The target is a bacterial TfoX N-terminal domain-containing protein.

Target sequence: MATRRETADFILHKLGHPERFSVKAMFGEFALYADGRPVAFICDDQLFVKIMPESAALDRCERGHAYPGSKPYYLVSEDMIGSERELPAILLRMAEVLPLPKARRKKASKG

Starting binder sequence: SSKAERAQDRANVKFDRKEFLEDEKNFAKKINRLIKENPGKKKELEALLKSTLAFHKEKLKIFERQLRELQ

In silico complex, binder last:
Amino acid sequence: MATRRETADFILHKLGHPERFSVKAMFGEFALYADGRPVAFICDDQLFVKIMPESAALDRCERGHAYPGSKPYYLVSEDMIGSERELPAILLRMAEVLPLPKARRKKASKG
Amino acid sequence: SSKAERAQDRANVKFDRKEFLEDEKNFAKKINRLIKENPGKKKELEALLKSTLAFHKEKLKIFERQLRELQ
């Protein structure tokens, strides 16, 4: 399984908002970030969006596994990437509720 | 990339690694439950678990390399 850089670039182009979306290469695939939060994977040249209340508008999508053993994701078709005008907004609303992947400072953990 | 961008990239890789490890754990639990519920499928389910764990082991090496590169 692998994703071509061209596929990731295509998805970024279709999403628009180039300062709000980015990809990071990982294990031969890509993670997709919206406002720095991990909203999706691009695996096997396909877009897998995390299932959560904020992505429920994608409920018509088939479900798939982004990698062996993963939880289910919405499998977003190439046609939908180009035609779903709300896809960027959906991803950005997801980002508003997802944790920013930062090291969190922990106060006295022993309590 | 800037120092701040590298720090964010490293945090993103760590977060994705954490989800990857959690998925592996949950998958193993699911397969073991399915074996108990379907003893006649034990061989197939164990093979699936073994191949999935091998995939995860190999990909974890890539996460670790990326974290080193993003220091």

Nothing here has been tested at the bench: all structures and effects on binding are a model's predictions.

## Variant 1: D23F

In a word, the prediction for D23F is worse, and by a wide margin. In the reference, which for now is the starting design, Asp23 sits on the binder's first helix and faces a target loop. There it hydrogen-bonds to Tyr67, rests against Tyr67 and Ser70, and forms a salt bridge with Lys71. With phenylalanine in its place, the model cannot settle on a bound arrangement. A bulky, uncharged ring can supply neither the hydrogen bond nor the salt bridge, which probably explains the loss. The mutation is dropped.

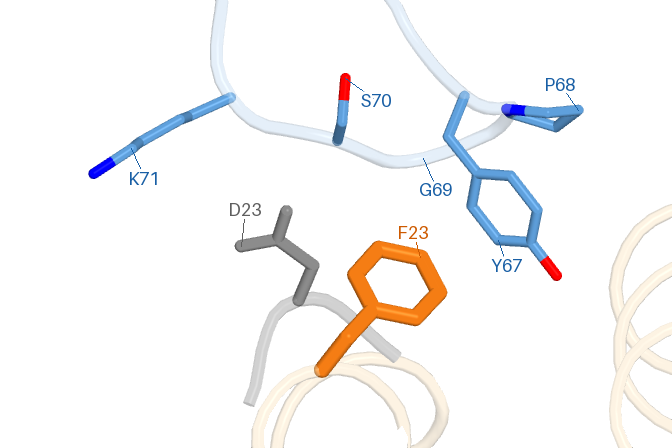
D23F beside the target loop from Tyr67 to Lys71, with the old side chain in gray, the new one in orange and the target's residues in blue. Each close-up shows one of several predicted models, with close polar atoms joined by dashes; the discussion ignores those that don't recur across predictions.

## Variant 2: K14R

If the binder takes on K14R, its predicted engagement with the target is enhanced. Position 14 is on the first helix, and neither lysine nor arginine keeps a steady contact with the target. Arginine retains the positive charge and offers more hydrogen-bond donors, so it might help the binder's own structure, but the contacts do not explain the gain. This variant becomes the reference.

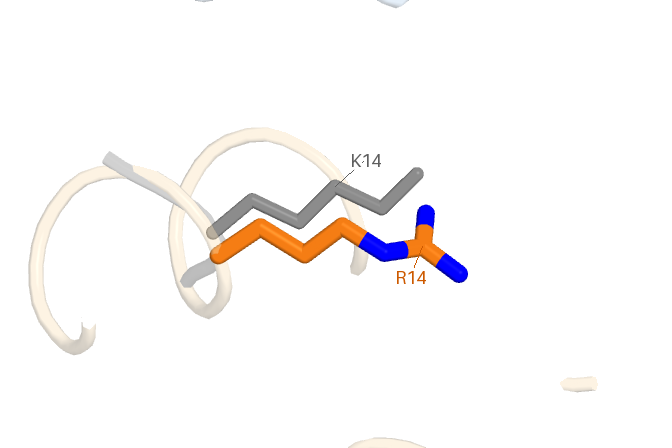
K14R, with no target residue near enough to be drawn.

## Variant 3: D9N, N12D and L34Q

As for D9N, N12D and L34Q together, the binder is predicted to hold the target much more tightly. All three lie on the first helix. The binder's Asp9 forms a salt bridge with Lys24 on a target strand, and Asn9 replaces this with a hydrogen bond while still lying against the lysine. One turn along, Asn12 touches the target's Tyr33; Asp12 keeps that contact, leans on Lys24 and takes over the salt bridge. Position 34 has no lasting target contact as either leucine or glutamine.

In effect, the negative charge moves one helical turn, and the target's Lys24 now has both a charged and a neutral partner. That is a plausible source of the gain, although no mutation can be credited separately. All three are carried forward.

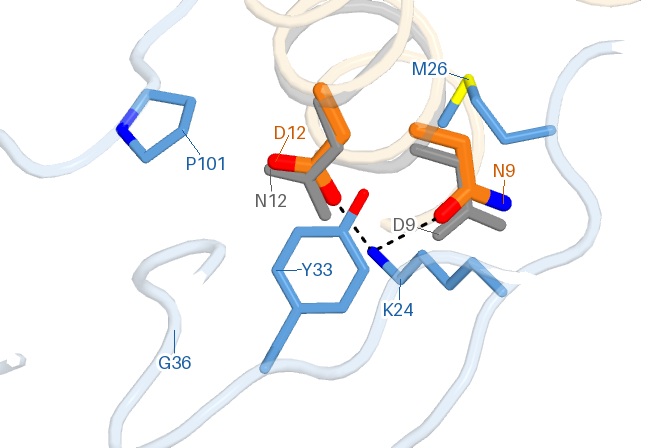
D9N and N12D near the target's Lys24, Met26, Tyr33 and Pro101.

## Variant 4: E64D

Summed up in a word, the forecast for E64D is neutral. The mutation shortens an acidic side chain on the second helix, and neither version engages the target consistently. Elsewhere, the binder's Ala11 loses its contact with the target's Pro101, at no evident cost. Keeping the same charge away from the interface appears to change little, and the reference keeps Glu64.

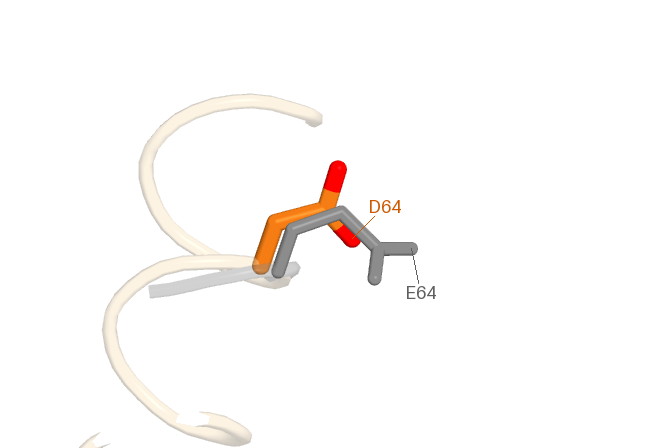
E64D, with no target residue close enough to appear.

## Variant 5: E19W

With E19W, the binder's engagement with the target will likely be severely impaired. Glu19, on the first helix, forms a salt bridge with Lys50 in a target loop. The tryptophan variant yields no reliable complex, so there are no new contacts to inspect. Presumably it suffers from losing the charge pair, from fitting a large ring into a polar site, or from both. Glu19 stays.

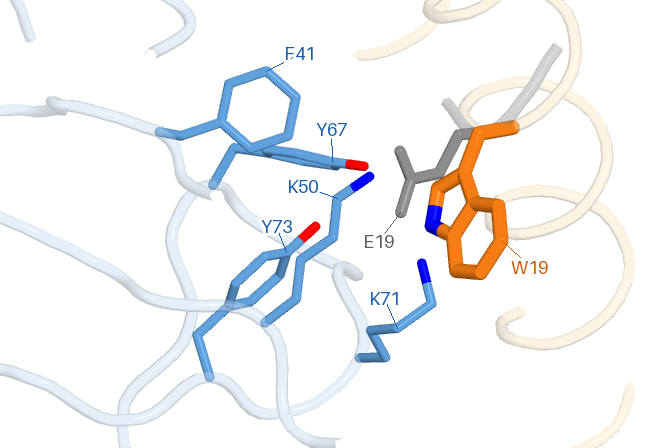
E19W laid onto the reference's pose, near the target's Phe41, Lys50, Tyr67, Lys71 and Tyr73.

## Variant 6: D16H

Regarding D16H, the model expects tighter binding. Asp16 points from the first helix toward the target's strands, touching Met26 and Phe41 and hydrogen-bonding to Tyr33. His16 preserves all of this and also reaches the target's Ala31 and Pro38. Nearby, the binder's Asp12 gains contact with the target's Pro101, and the binder's Phe20 with the target's Phe27.

This patch is mostly nonpolar, with a tyrosine hydroxyl available for hydrogen bonding. Histidine probably suits it because its ring covers more surface and still makes the hydrogen bond, without pressing a negative charge against greasy neighbours. D16H joins the reference.

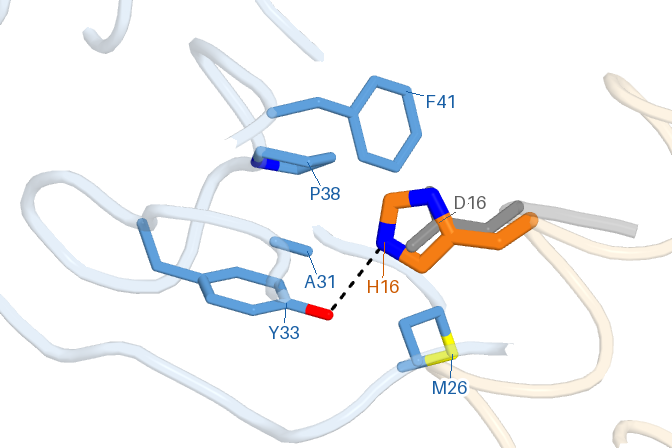
D16H among the target's Met26, Ala31, Tyr33, Pro38 and Phe41.

## Variant 7: F20I

The one-word prediction for F20I is worse. Phe20, on the first helix, lies against the target's Phe27 and Tyr67, aromatic residues from two different loops. Ile20 touches the same pair, so the identity of the partners does not explain the drop. A smaller, branched side chain may simply fit those rings less well than a flat phenyl group does. The reference is unchanged.

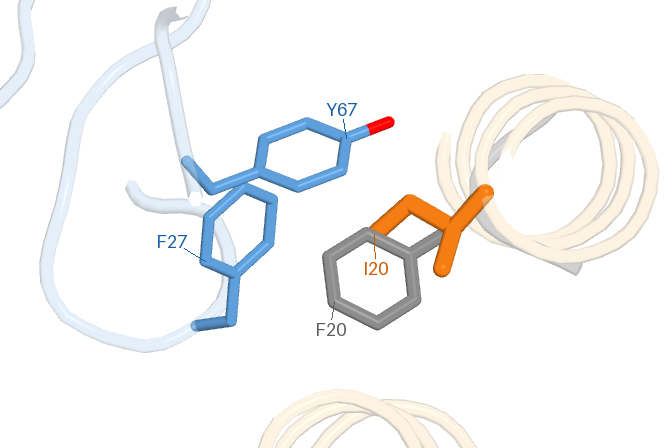
F20I next to the target's Phe27 and Tyr67.

## Variant 8: F63Y

Should the binder take on F63Y, its engagement is predicted to be impaired. Phe63, on the second helix, sits against the target's Met26 and Phe27. Tyr63 keeps Phe27 but loses Met26, and the binder's Phe20 also parts from the target's Phe27. Tyrosine adds only a hydroxyl, yet that group needs room and a polar partner. Finding no such partner on the target, it may shift the ring and disturb the hydrophobic cluster. Phe63 is retained.

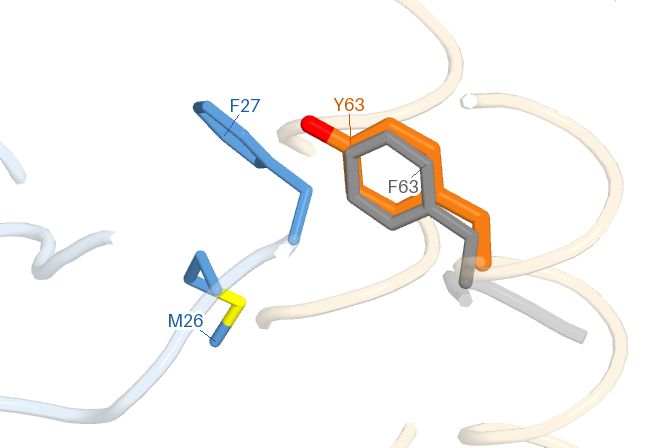
F63Y beside the target's Met26 and Phe27.

## Variant 9: F55I

As for F55I, the binder is expected to hold the target about as well as the reference does. Phe55, on the second helix, covers the target's Tyr67 and Pro68, whereas Ile55 reaches only Pro68. The binder's His56 also loses its contact with Tyr67, and its Phe20 no longer touches the target's Phe27. Meanwhile, the binder's Asp23 draws against the target's Lys71 and hydrogen-bonds to its backbone. These changes may offset one another, suggesting that position 55 can manage without a ring. With no clear gain, the mutation is not kept.

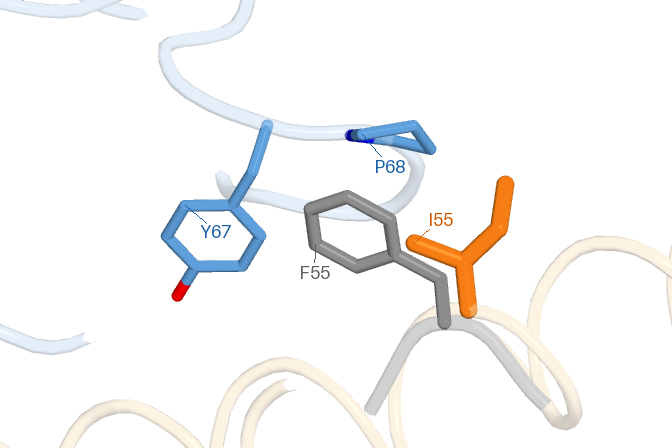
F55I near the target's Tyr67 and Pro68.

## Variant 10: N9Q, R14K and F20H

The model's verdict on N9Q, R14K and F20H is worse, and greatly so. Gln9 has the same amide as Asn9 on a longer arm, but it loses both the hydrogen bond and the packing with the target's Lys24. R14K undoes the earlier favorable mutation, still without touching the target steadily. His20 meets the target's Phe27 and Tyr67 as Phe20 does, though with a smaller, more polar ring.

Elsewhere, the binder's His16 loses the target's Ala31, and its Gln66 loses hydrogen bonds to the backbone of the target's Ala25 and Phe27. Several costs may be adding up, and this variant alone cannot apportion them. None of the mutations is adopted.

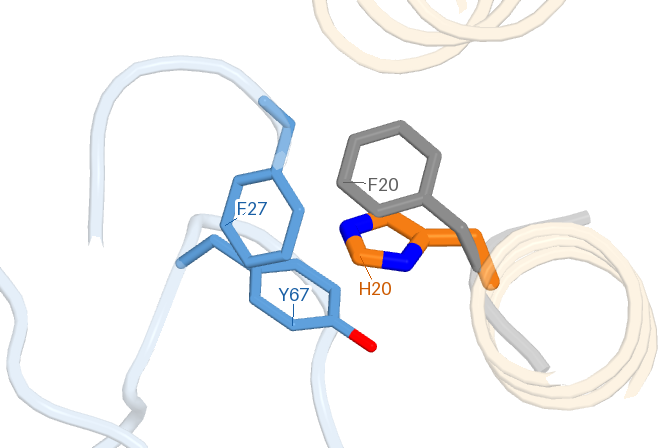
F20H beside the target's Phe27 and Tyr67.

## Variant 11: F15I

If the binder adopts F15I, its engagement with the target will likely be impaired. Phe15, on the first helix, rests on the target's Pro38 and Pro101; aromatic faces often pack well against proline rings. Ile15 holds on to neither. The binder's Gln8 also loses its hydrogen bond to the backbone of Pro101, while its Ala11 and Asp12 come away from the target's Lys102 and Pro101, respectively. The phenyl ring seems to anchor this end of the helix against the target's loop, and it stays.

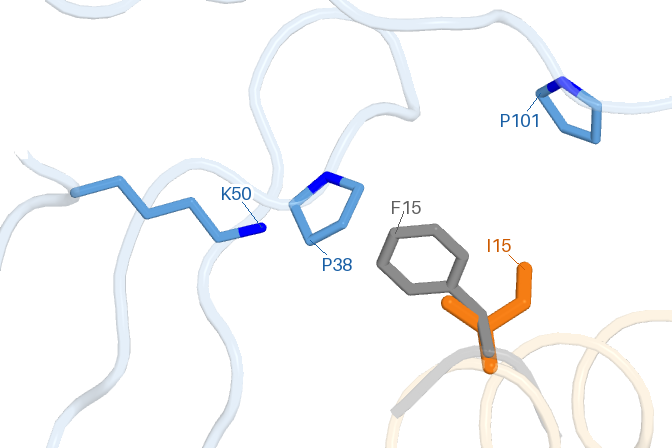
F15I near the target's Pro38, Lys50 and Pro101.

## Variant 12: F15K

For F15K, the prediction is much looser binding. With lysine replacing the ring that lies on the target's Pro38 and Pro101, the model finds no dependable placement for the binder. Lysine lacks a flat face, as isoleucine does, and it also brings a positive charge to a nonpolar contact near the target's Lys50. That may be why it fares worse still. The reference keeps Phe15.

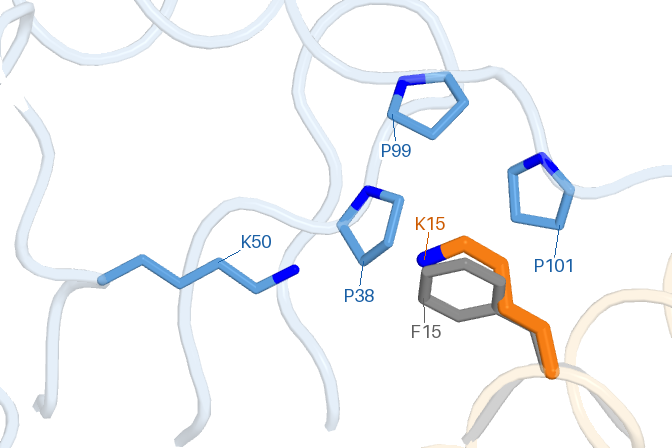
F15K superimposed on the reference's pose, with the target's Pro38, Lys50, Pro99 and Pro101.

## Variant 13: D12L, E19R and Q66N

Put in a word, the outlook computed for D12L, E19R and Q66N is worse. The binder also docks in a different pose. Asp12 pairs with the target's Lys24 and touches Tyr33 and Pro101, whereas Leu12 lands on the target's Phe41, Ala66, Tyr67 and Tyr73. Arg19 gives up the salt bridge to the target's Lys50, instead pairing with Glu29 and contacting Met1, including a backbone hydrogen bond. On the second helix, Asn66 keeps Gln66's hydrogen bond to the target's Ala25 backbone, loses the one to Phe27, and settles against Lys24 and Met26.

Removing the acidic partners of two target lysines may be what displaces the binder, though the mutations are not separated here. New contacts do not necessarily make a better interface, and the variant is set aside.

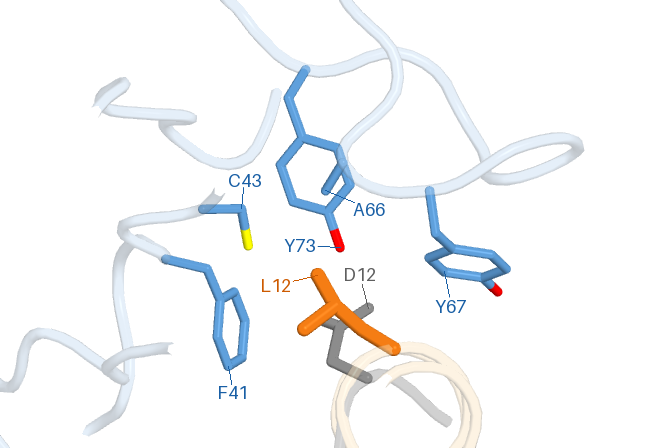
D12L, with the old binder laid onto the new pose, near the target's Phe41, Cys43, Ala66, Tyr67 and Tyr73.

## Variant 14: F20H

If the binder takes on F20H alone, its modelled engagement is impaired. His20 again touches the target's Phe27 and Tyr67, so the partners are unchanged. Taken with F20I, this suggests that the site favors a side chain that is both aromatic and nonpolar. The drop is smaller than in variant 10, implying that N9Q, R14K or both add to the cost there. Phe20 remains.

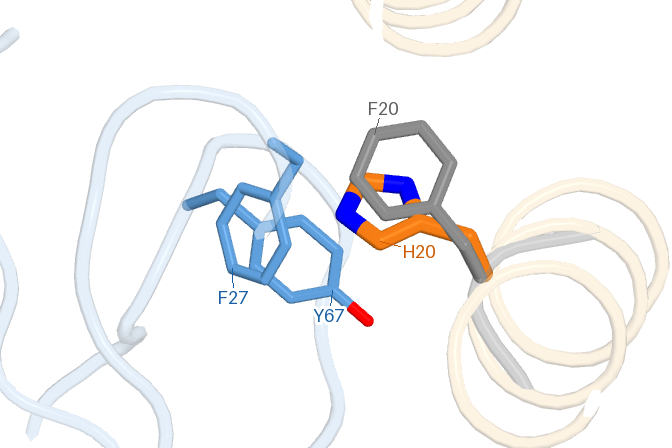
F20H as a single mutation, with the target's Phe27 and Tyr67.

## Variant 15: F20Y, F55N and K59F

Regarding F20Y, F55N and K59F, the binder is predicted to hold the target far more loosely. Tyr20 keeps the contacts with the target's Phe27 and Tyr67 but adds a hydroxyl. Asn55 leaves the target's Tyr67 and only grazes Pro68. On the second helix, Lys59 both lies against the target's Phe27 and hydrogen-bonds to its backbone; Phe59 can keep only the packing.

The binder's Asp12, Phe63 and Gln66 also lose their links to the target's Pro101, Met26 and Ala25 backbone, respectively. Thinner nonpolar cover and lost hydrogen bonds could both contribute, but no single mutation can be blamed. All three are discarded.

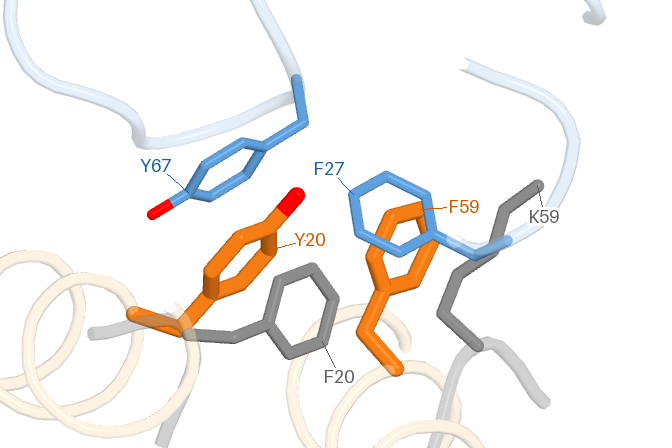
F20Y and K59F around the target's Phe27 and Tyr67.

## Variant 16: Q8K, H16N and Q66L

In a word, the expectation for Q8K, H16N and Q66L is worse, by a large margin. The variant has no convincing bound structure, so we can only reason from what it gives up. Gln8 hydrogen-bonds to the backbone of the target's Pro101, and lysine changes both its reach and its charge. Asn16 is smaller than the histidine that covers the patch around the target's Tyr33. Leu66 has no side-chain group for hydrogen bonding to the backbone of the target's Ala25 and Phe27. Any of these could matter, and the reference stands.

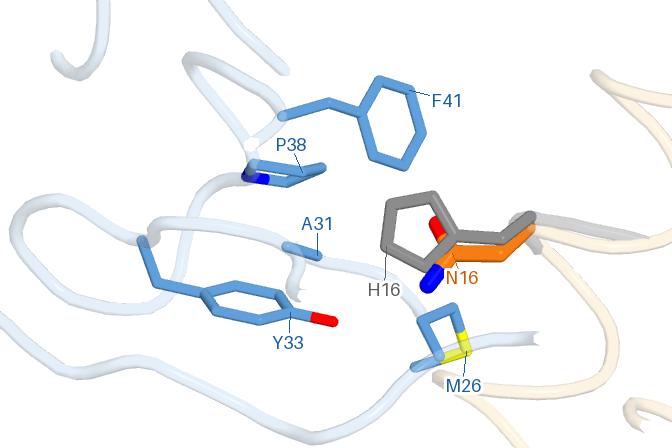
H16N laid onto the reference's pose, among the target's Met26, Ala31, Tyr33, Pro38 and Phe41.

## The resulting design

The best design overall is variant 6, which carries D9N, N12D, K14R, D16H and L34Q. It is predicted to bind far better than the starting design, and the model is confident about its interface.

Final binder sequence: SSKAERAQNRADVRFHRKEFLEDEKNFAKKINRQIKENPGKKKELEALLKSTLAFHKEKLKIFERQLRELQ

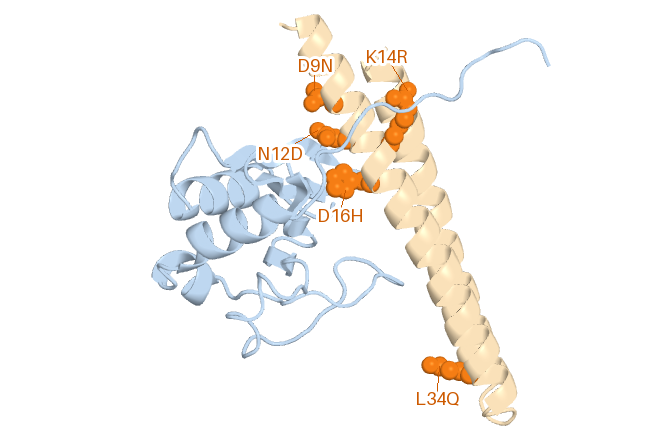
The whole final complex, with the target in pale blue, the binder in pale orange and the side chains that differ from the start as orange spheres.

## What this target favors

The predictions favor a binder whose first helix pairs acids with the target's lysines: Asp12 with Lys24, Glu19 with Lys50, and Asp23 with Lys71. They also favor rings on the nonpolar patches. The binder's Phe15 lies on Pro38 and Pro101, its Phe20 on the target's Phe27 and Tyr67, and its Phe63 on the target's Met26 and Phe27. At binder position 16, histidine is preferred to aspartate, apparently because it combines wider packing with a hydrogen bond to the target's Tyr33.

Around this core, the favored design has Asn9 hydrogen-bonding to the target's Lys24, and Gln8, Lys59 and Gln66 bonding to the target's backbone, although these positions are only ever changed in combination. Arginine is preferred to lysine at binder position 14, for reasons the contacts leave open. Position 55 tolerates isoleucine, and position 64 accepts either acid.

The predictions argue against bulky aromatics in place of the binder's Glu19 or Asp23, smaller or more polar replacements for Phe15 or Phe20, and a hydroxyl on Phe63. The largest predicted losses from single mutations come from replacing a salt-bridging acid with a ring, or from putting a charge where a ring meets the target's prolines.